# Substitutions in a minibinder against altered inheritance of mitochondria protein 41

The target was altered inheritance of mitochondria protein 41 from the fungal suborder Marasmiineae, possibly a single domain of it.

Target sequence: MFPRYSSSLLLLARRYSTTAENDLRKALNSRVKDAMKSKNQLASTTLRSVLSEINAADKAASSPVSSSAIISIIRKAHARRQDSATQFTQASRPDLAEKELKEAELLEEFLPPLLSQDQVDTHLREVIGTLTPEEKAAGPKITGKIFKMFYGKVDKSVVDPEMVKKRVGVLLAEA

The site was a largely helical surface, mixing charged and polar residues with hydrophobic ones. An 80-residue minibinder faced it with helices 2 and 3.

Starting binder sequence: QEELDRRLFRFRRRLRREFREAEARGEVEDVFGEARAKIRAMARIAFSIPGISPEEQARILAELAELEQEVTEFFERAAQ

Computed backbone of the complex, before any changes:
């Protein structure tokens, strides 16, 4: 029995099973308080910067944005930091690159991993397996139903939509 | 060269003005993340200029890093 993984997996799973509404905002705010209490300026500044982007999105929508939208904001913030680190490295500024990478690493704490192709295939095969032979034979028109069923089970924030689109075509051809 | 310096100067001036306006409305937290994103976007634009020297790239990055620290210090003082 190896409980080594279960704490990390339970925390991630708990975070997403209960964050349909506000748990991610709560996690971000709690982490800011921890960073301020420990006087970790890099962490508090980074997280407050992301919260600022989330607040701006809330105002633009005139209501709190979804957890999926928050994850998208964080993914974009993470990508920008990785891009900046590459640019700083190319400009012979590894000190600035290191700062960007530390900020990116912090943001990873709040990002679910993207589902792999195998995991997407597993979910798609489950969906396709519930179709009648007549439905499977309907060709491209069944694709919309497959997407609707798939995204009813799998949050858009944890998958690459272009990969899902590609895999639907491949797996239907197999059927 | 000199066009890029003028563009950076106007960018810094505009960003400072936006912060002062946000402070007047008590909305500094709303603009902080966007300001940092704009600074990084400006750095990416500077890296997209063909033929820019490594010295000029380093100078621009230093100016933008200074601006980012200035914005961060402003934000932290306003949050007290």
């Amino acid at each position: 029995m190896f409980p080594r993984y279960s704490s990390s997996l339970l925390l991630l799973a708990r975070r997403y099973s209960t964050t349909a509404e506000n748990d991610l905002r709560k996690a971000l705010n709690s982490r800011v308080k921890d960073a301020m209490k420990s006087k970790n300026q890099l962490a508090s500044t980074t997280l407050r910067s992301v919260l600022s982007e989330i607040n701006a999105a809330d105002k633009a929508a005139s209501s709190p944005v979804s957890s999926s939208a928050i994850i998208s904001i964080i993914r974009k913030a993470h990508a920008r930091r990785q891009d900046s680190a590459t640019q700083f490295t190319q400009a012979s500024r590894p000190d600035l690159a290191e700062k960007e990478l530390k900020e990116a690493e912090l943001l990873e704490e709040f990002l679910p991993p993207l589902l792999s192709q195998d995991q997407v295939d597993t979910h798609l095969r489950e969906v396709i397996g519930t179709l009648t032979p007549e439905e499977k034979a309907a060709g491209p028109k069944i694709t919309g139903k497959i997407f609707k069923m798939f995204y009813g089970k799998v949050d858009k924030s944890v998958v690459d939509p272009e990969m899902v689109k590609k895999r639907v075509g491949v797996l239907l051809a197999e059927a | 060269q000199e066009e890029l310096d003028r563009r950076l100067f106007r960018f810094r001036r505009r960003l400072r003005r936006e912060f002062r306006e946000a402070e007047a409305r008590g909305e500094v937290e709303d603009v902080f993340g966007e300001a940092r994103a704009k600074i990084r976007a400006m750095a990416r634009i500077a890296f997209s200029i063909p033929g820019i020297s490594p010295e000029e790239q380093a100078r621009i990055l230093a100016e933008l890093a200074e601006l980012e620290q200035e914005v961060t210090e402003f934000f932290e003082r306003a949050a007290q």

All structures and binding effects described here were inferred by computation, and none was observed experimentally. Each step was built on, and compared with, the best design so far, termed the reference.

## Step 1: A62R and A79P

Binder A62 in helix 3 grazed target R93, and binder A79, in a loop, grazed target R48. The model suggested that A62R with A79P lowered affinity, and both were dropped. The variant could not be placed reliably. Repulsion from R93 and backbone strain from proline were both possible causes.

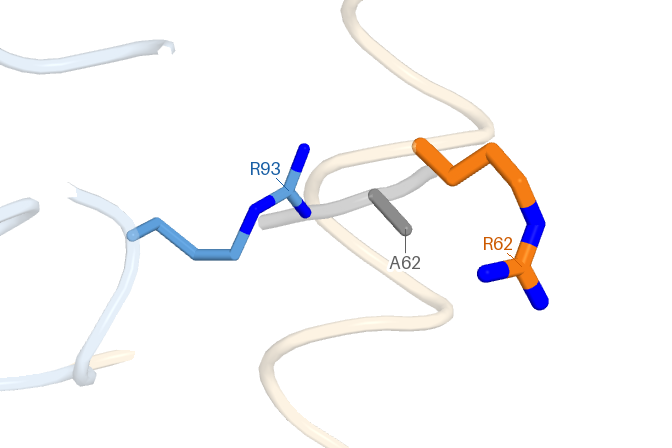
A62R beside target R93, with the old side chain in gray, the new one in orange and the target residue in blue. Only one of the repeated predictions is pictured each time, with dashes for its possible hydrogen bonds; some don't hold up in repeat predictions, and the text doesn't count them.

## Step 2: R40W

Binder R40 in helix 2 formed salt bridges with target E100 and E103, close to the like-charged R81. R40W was evaluated for its effect on binding, and the prediction was unfavorable, so arginine stayed. No dependable complex emerged, probably because bulky, neutral tryptophan could not pair with the glutamates.

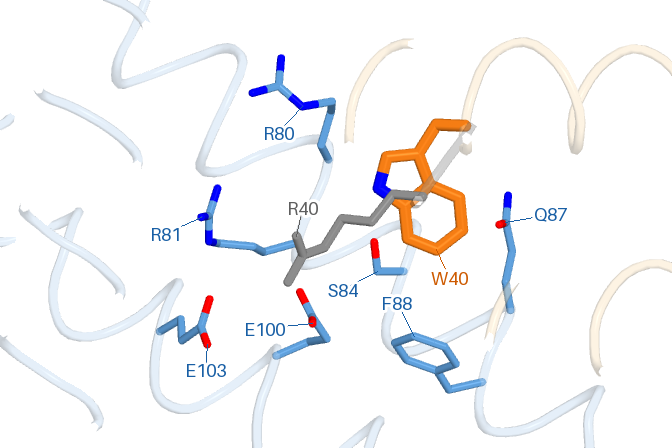
R40W among target R80, R81, S84, Q87, F88, E100 and E103.

## Step 3: E34R and E76D

Binder E34 in helix 2 brushed target E53, while E76 in helix 3 rested on target Q41 and hydrogen-bonded to T45. The E34R/E76D variant was a weaker predicted binder than the reference and was discarded. Its binding mode was uncertain. The shorter aspartate may have fallen short of T45, although E34R could also have been responsible.

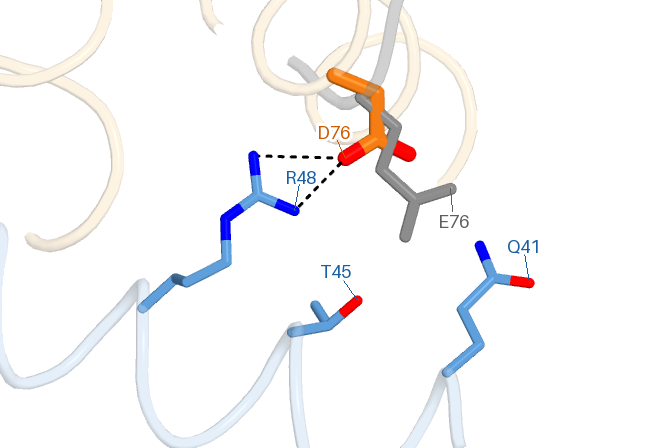
E76D with target Q41, T45 and R48.

## Step 4: R44K and A65L

Binder R44 in helix 2 formed a salt bridge with target D83, and A65 in helix 3 lay against target L96. The model suggested that R44K with A65L left affinity about where it was, and the reference stood.

K44 lay against target Q87 instead, and L65 still met L96. Binder E68 moved away from target E100 and E103, and binder T72 left T45. Reduced repulsion may have offset the lost contacts.

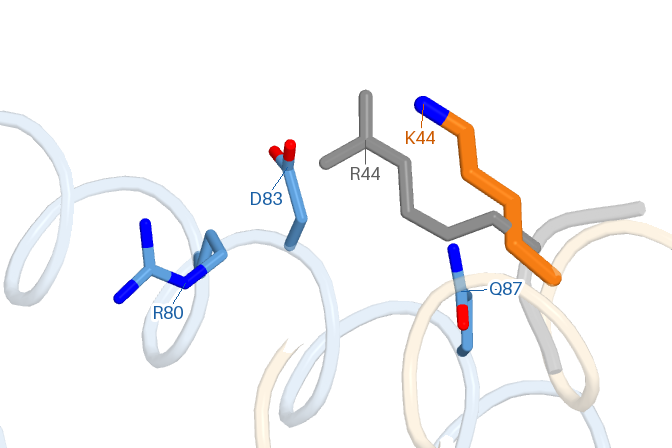
R44K with target R80, D83 and Q87.

## Step 5: F32L and F75W

Binder F32 in helix 2 covered target T45 and S49, and F75 in helix 3 leaned on target R48. The computed call on F32L with F75W was unfavorable for binding, and the pair was set aside. With no trustworthy geometry, the effect of shrinking one side chain could not be separated from that of enlarging the other.

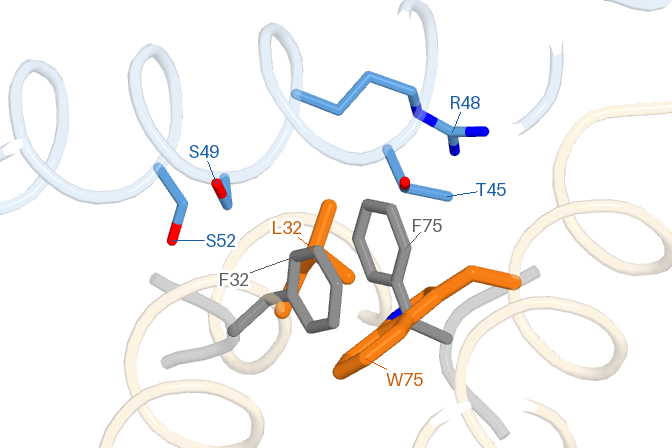
F32L and F75W with target T45, R48, S49 and S52.

## Step 6: R44P and L61K

Binder R44 paired with target D83, and L61 in helix 3 packed against target F88. Set against the reference, the R44P/L61K variant was predicted to bind more weakly and was not kept. Its position remained unresolved. Proline tends to break helices and lysine is costly to bury, so either could have contributed.

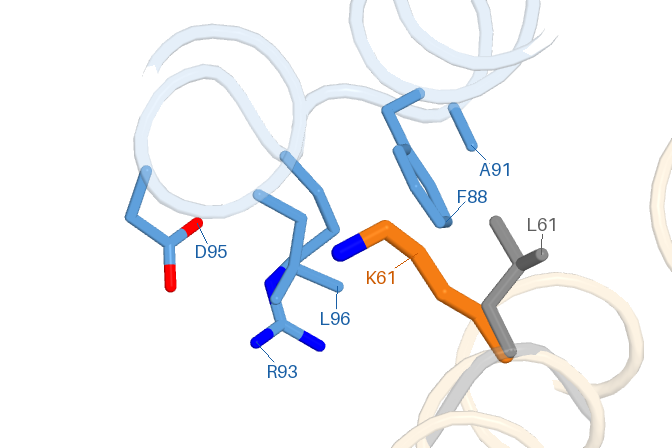
L61K, with the variant overlaid on the earlier pose, near target F88, A91, R93, D95 and L96.

## Step 7: R40D

R40D reversed the charge of the binder residue bridging target E100 and E103. Modelled affinity fell, and R40 was retained. No reliable arrangement was found. Since tryptophan had also fared worse, the simplest inference was that this acidic patch favored a positive partner.

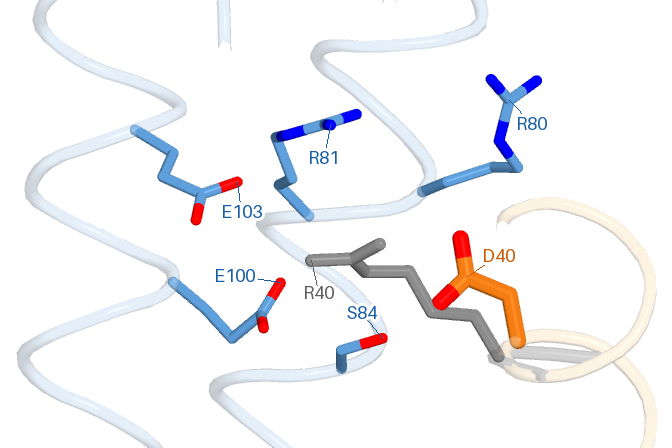
R40D, with the variant overlaid on the earlier pose, near target R80, R81, S84, E100 and E103.

## Step 8: E27Y and E76T

Binder E27 in helix 2 had no persistent contact, whereas E76 met target Q41 and T45. The binding prediction for E27Y with E76T was unfavorable, and neither was adopted. The complex was poorly defined. Lost reach at position 76 would also fit step 3, but neither step isolated it.

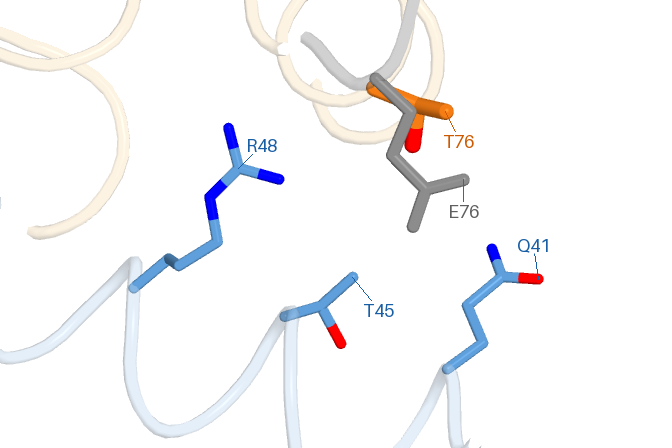
E76T with target Q41, T45 and R48.

## Step 9: V31S and L61N

Binder V31 in helix 2 skimmed target S52, and binder L61 sat against F88. The V31S/L61N variant was a weaker computed binder, leaving the reference unchanged. Its contacts could not be established. A polar amide may have suited F88 poorly, and asparagine also supports helices less well than leucine.

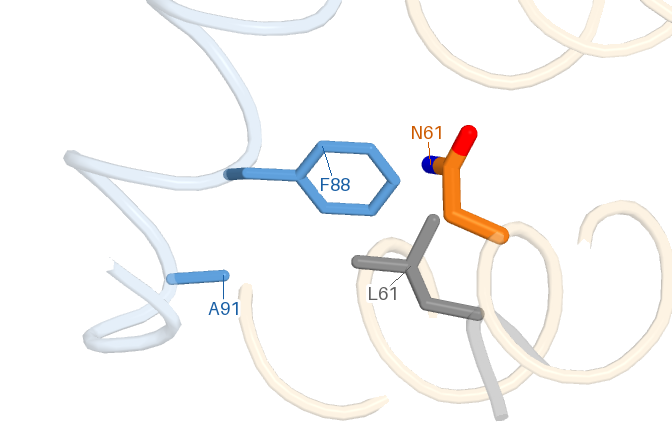
L61N with target F88 and A91.

## Step 10: D30E

Binder D30 in helix 2 made a backbone hydrogen bond with target S52 and a salt bridge with K59. The model suggested that D30E lowered affinity, so aspartate stayed. The variant had no convincing placement. As charge was conserved, side-chain length or local backbone geometry probably mattered.

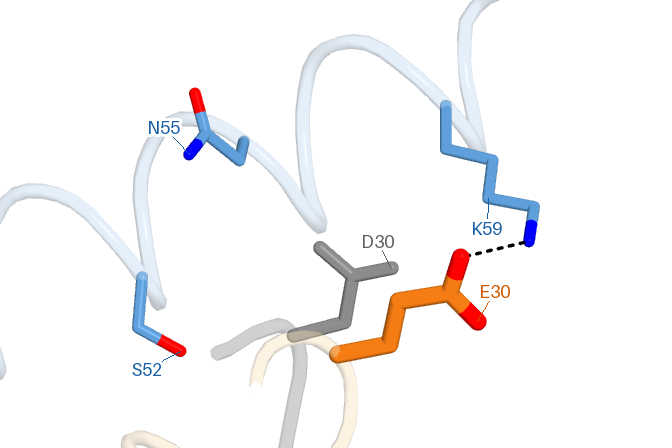
D30E with target S52, N55 and K59.

## Step 11: F32L and A37N

In binder helix 2, F32 covered target T45 and S49, while A37 only just reached target R80. F32L with A37N was evaluated for binding, and the prediction was strongly favorable. This variant became the reference.

L32 packed against target R48 and S49. N37 hydrogen-bonded to target E53 and R80 and lay along R80, and binder R36 gained contact with T45. An amide both donates and accepts hydrogen bonds, which plausibly suited these oppositely charged neighbors. Neither substitution was tested alone, and F32L had fared differently alongside F75W, so the credit belonged to the pair.

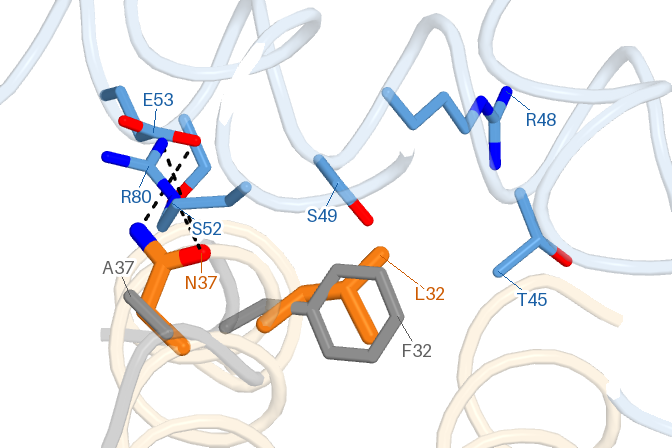
F32L and A37N with target T45, R48, S49, S52, E53 and R80.

## Step 12: A43L and R44K

Binder A43 in helix 2 made marginal contact with target Q87, and its neighbor R44 paired with target D83. The A43L/R44K variant was a stronger predicted binder than the reference and replaced it.

L43 extended over target S84, Q87 and F88, while K44 gave up the salt bridge and merely grazed Q87. Binder R40 gained packing on target R80, and binder E68 moved away from E103. Added hydrophobic coverage by leucine was a plausible explanation, though it was not isolated.

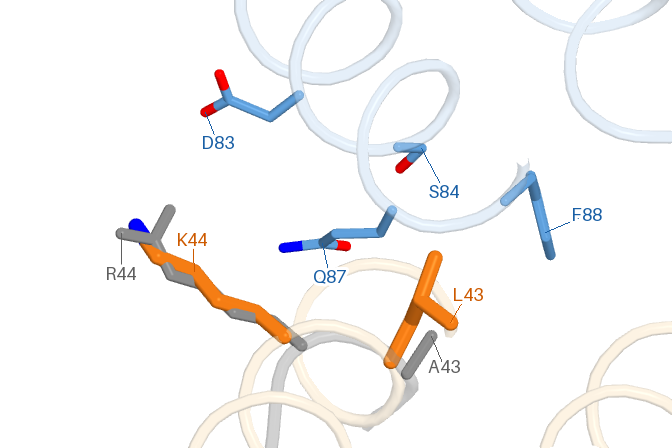
A43L and R44K with target D83, S84, Q87 and F88.

## Step 13: G33Y and Q80D

Binder G33 in helix 2 made a backbone hydrogen bond with target S52, and the binder's terminal loop residue Q80 had no lasting contact. The model suggested that G33Y with Q80D reduced affinity, and both were dropped.

Y33 lay on target S49, D80 remained free, and the binder shifted. Despite some new contacts, including a salt bridge from binder R36 to target E100, the backbone bonds from binder positions 29, 30 and 33 to S52 disappeared. The ring probably prevented the close approach that glycine allowed.

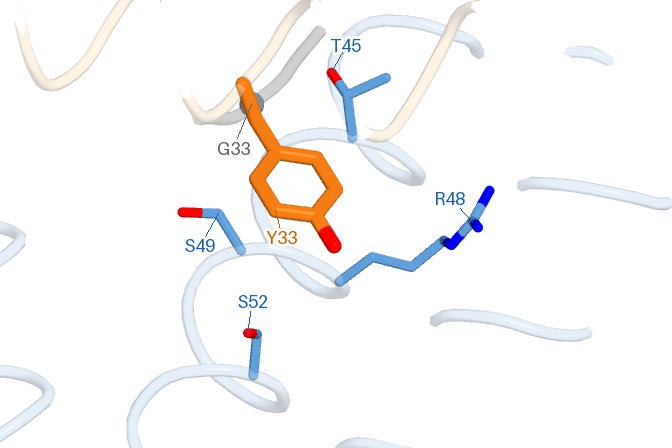
G33Y, with the old binder overlaid on the new pose, near target T45, R48, S49 and S52.

## Step 14: L61V

Binder L61 packed against target F88. The computed effect of L61V on binding was favorable, and it was carried forward. V61 kept F88 and added target A91. A compact, branched hydrophobic residue apparently fitted this patch better, consistent with the poorer showing of the variants carrying lysine or asparagine here.

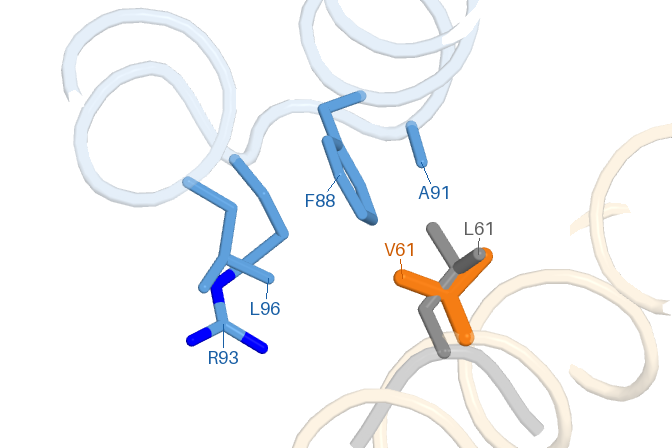
L61V with target F88, A91, R93 and L96.

## Step 15: D30Q and G33S

Binder D30 and G33 both made backbone hydrogen bonds with target S52, and D30 also paired with K59. The D30Q/G33S variant was expected to bind more weakly than the reference and was discarded.

The binder shifted, leaving Q30 scarcely in contact with S52 and S33 against target S49. Binder L32 lost its packing, and binder E68 approached the like-charged target E100. Loss of the K59 salt bridge, crowding at position 33, or both may have outweighed new polar contacts elsewhere.

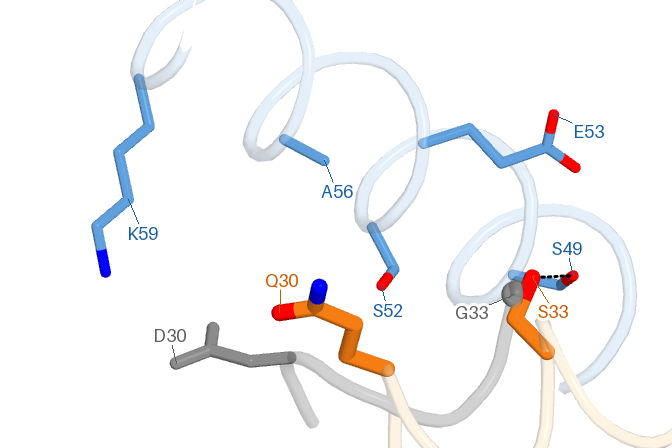
G33S and D30Q with target S49, S52, E53, A56 and K59.

## Step 16: E29M

Binder E29 in helix 2 formed a salt bridge with target R48 and a backbone hydrogen bond with S52. E29M left modelled affinity essentially unchanged, and glutamate was retained.

M29 packed against R48, and binder D30 lost its bonds to S52 and K59. Binder T72 gained contact with target Q41, as did F75 with target S44 and T45. New packing seemed to balance the lost polar interactions.

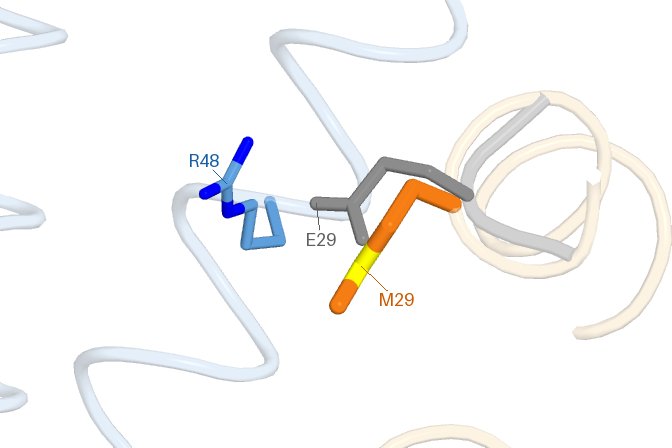
E29M with target R48.

## Step 17: L32A and K44F

Binder L32 rested on target R48 and S49, and binder K44 brushed Q87. The binding prediction for L32A with K44F was strongly unfavorable, and the reference was kept.

A32 made no stable contact, and F44 remained peripheral. Binder G33 lost its bond to target S52, and binder R36 lost T45 and S49. Removing leucine probably loosened this region, although a contribution from K44F could not be excluded.

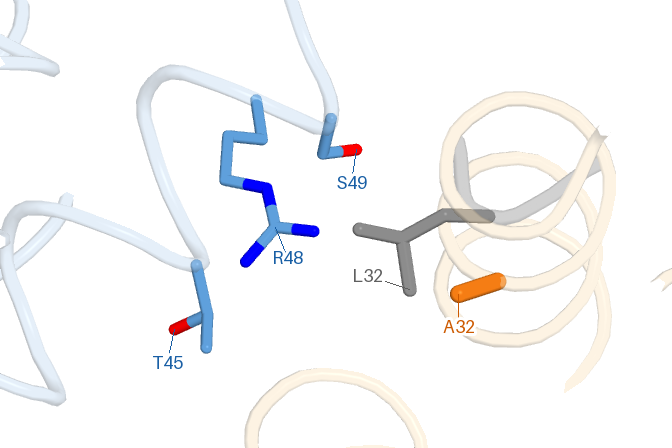
L32A with target T45, R48 and S49.

## Step 18: L32N and F47Y

Binder L32 met target R48 and S49, while F47, further along helix 2, covered target Q87 and Q90. The L32N/F47Y variant was a weaker predicted binder than the reference and was not adopted.

N32 touched S49 and made a backbone hydrogen bond with target S52, and Y47 kept only Q87. Binder F75 and E76 gained polar contacts with R48, but binder R36 lost its bonds to target S49 and E103. Reduced packing at either substituted position may have been responsible.

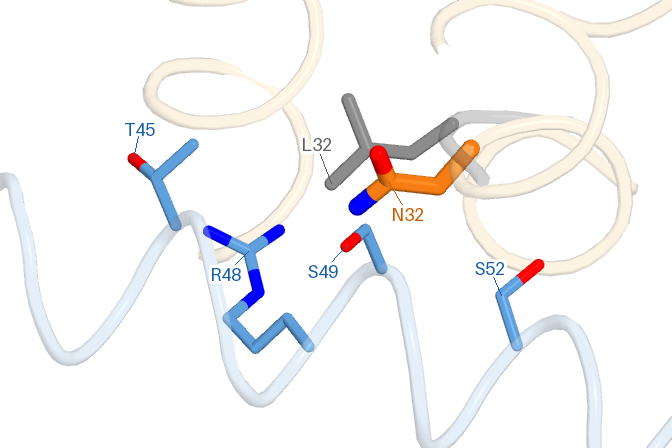
L32N with target T45, R48, S49 and S52.

## Final design: F32L, A37N, A43L, R44K and L61V

The best design was the reference established in step 14, which was predicted to bind far better than the starting binder.

Final binder sequence: QEELDRRLFRFRRRLRREFREAEARGEVEDVLGEARNKIRAMLKIAFSIPGISPEEQARIVAELAELEQEVTEFFERAAQ

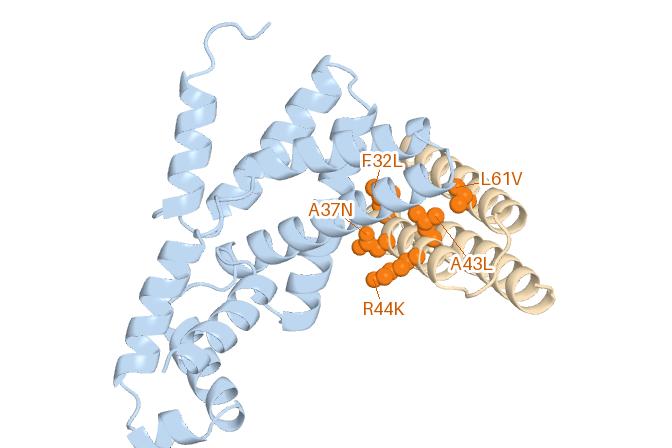
The whole final complex, with the target in pale blue, the binder in pale orange and side chains that differ from the start as orange spheres.

## What the predictions favored

Binder helix 2 carried most of the modelled interface. Near target R48, S49 and S52, the predictions favored leucine at position 32, glycine at 33 for close approach, and aspartate at 30 paired with target K59. Position 29 accepted glutamate or methionine. In the charged center, the preferred designs had an amide at 37 between target E53 and R80, with arginines at 36 and 40 facing the acidic patch of E100 and E103.

Around target F88, the predictions favored aliphatic side chains, leucine at binder position 43 and valine at 61, with binder F47 covering Q87 and Q90. Binder F75 and E76 added packing on target R48 and Q41, whereas the salt bridge from position 44 appeared dispensable.

The clearest changes to avoid were removing the positive charge at binder position 40 and lengthening D30. Paired substitutions also argued, less directly, against a small or polar residue at 32, a side chain at 33, proline at 44, a polar or charged residue at 61, and a shorter side chain at 76.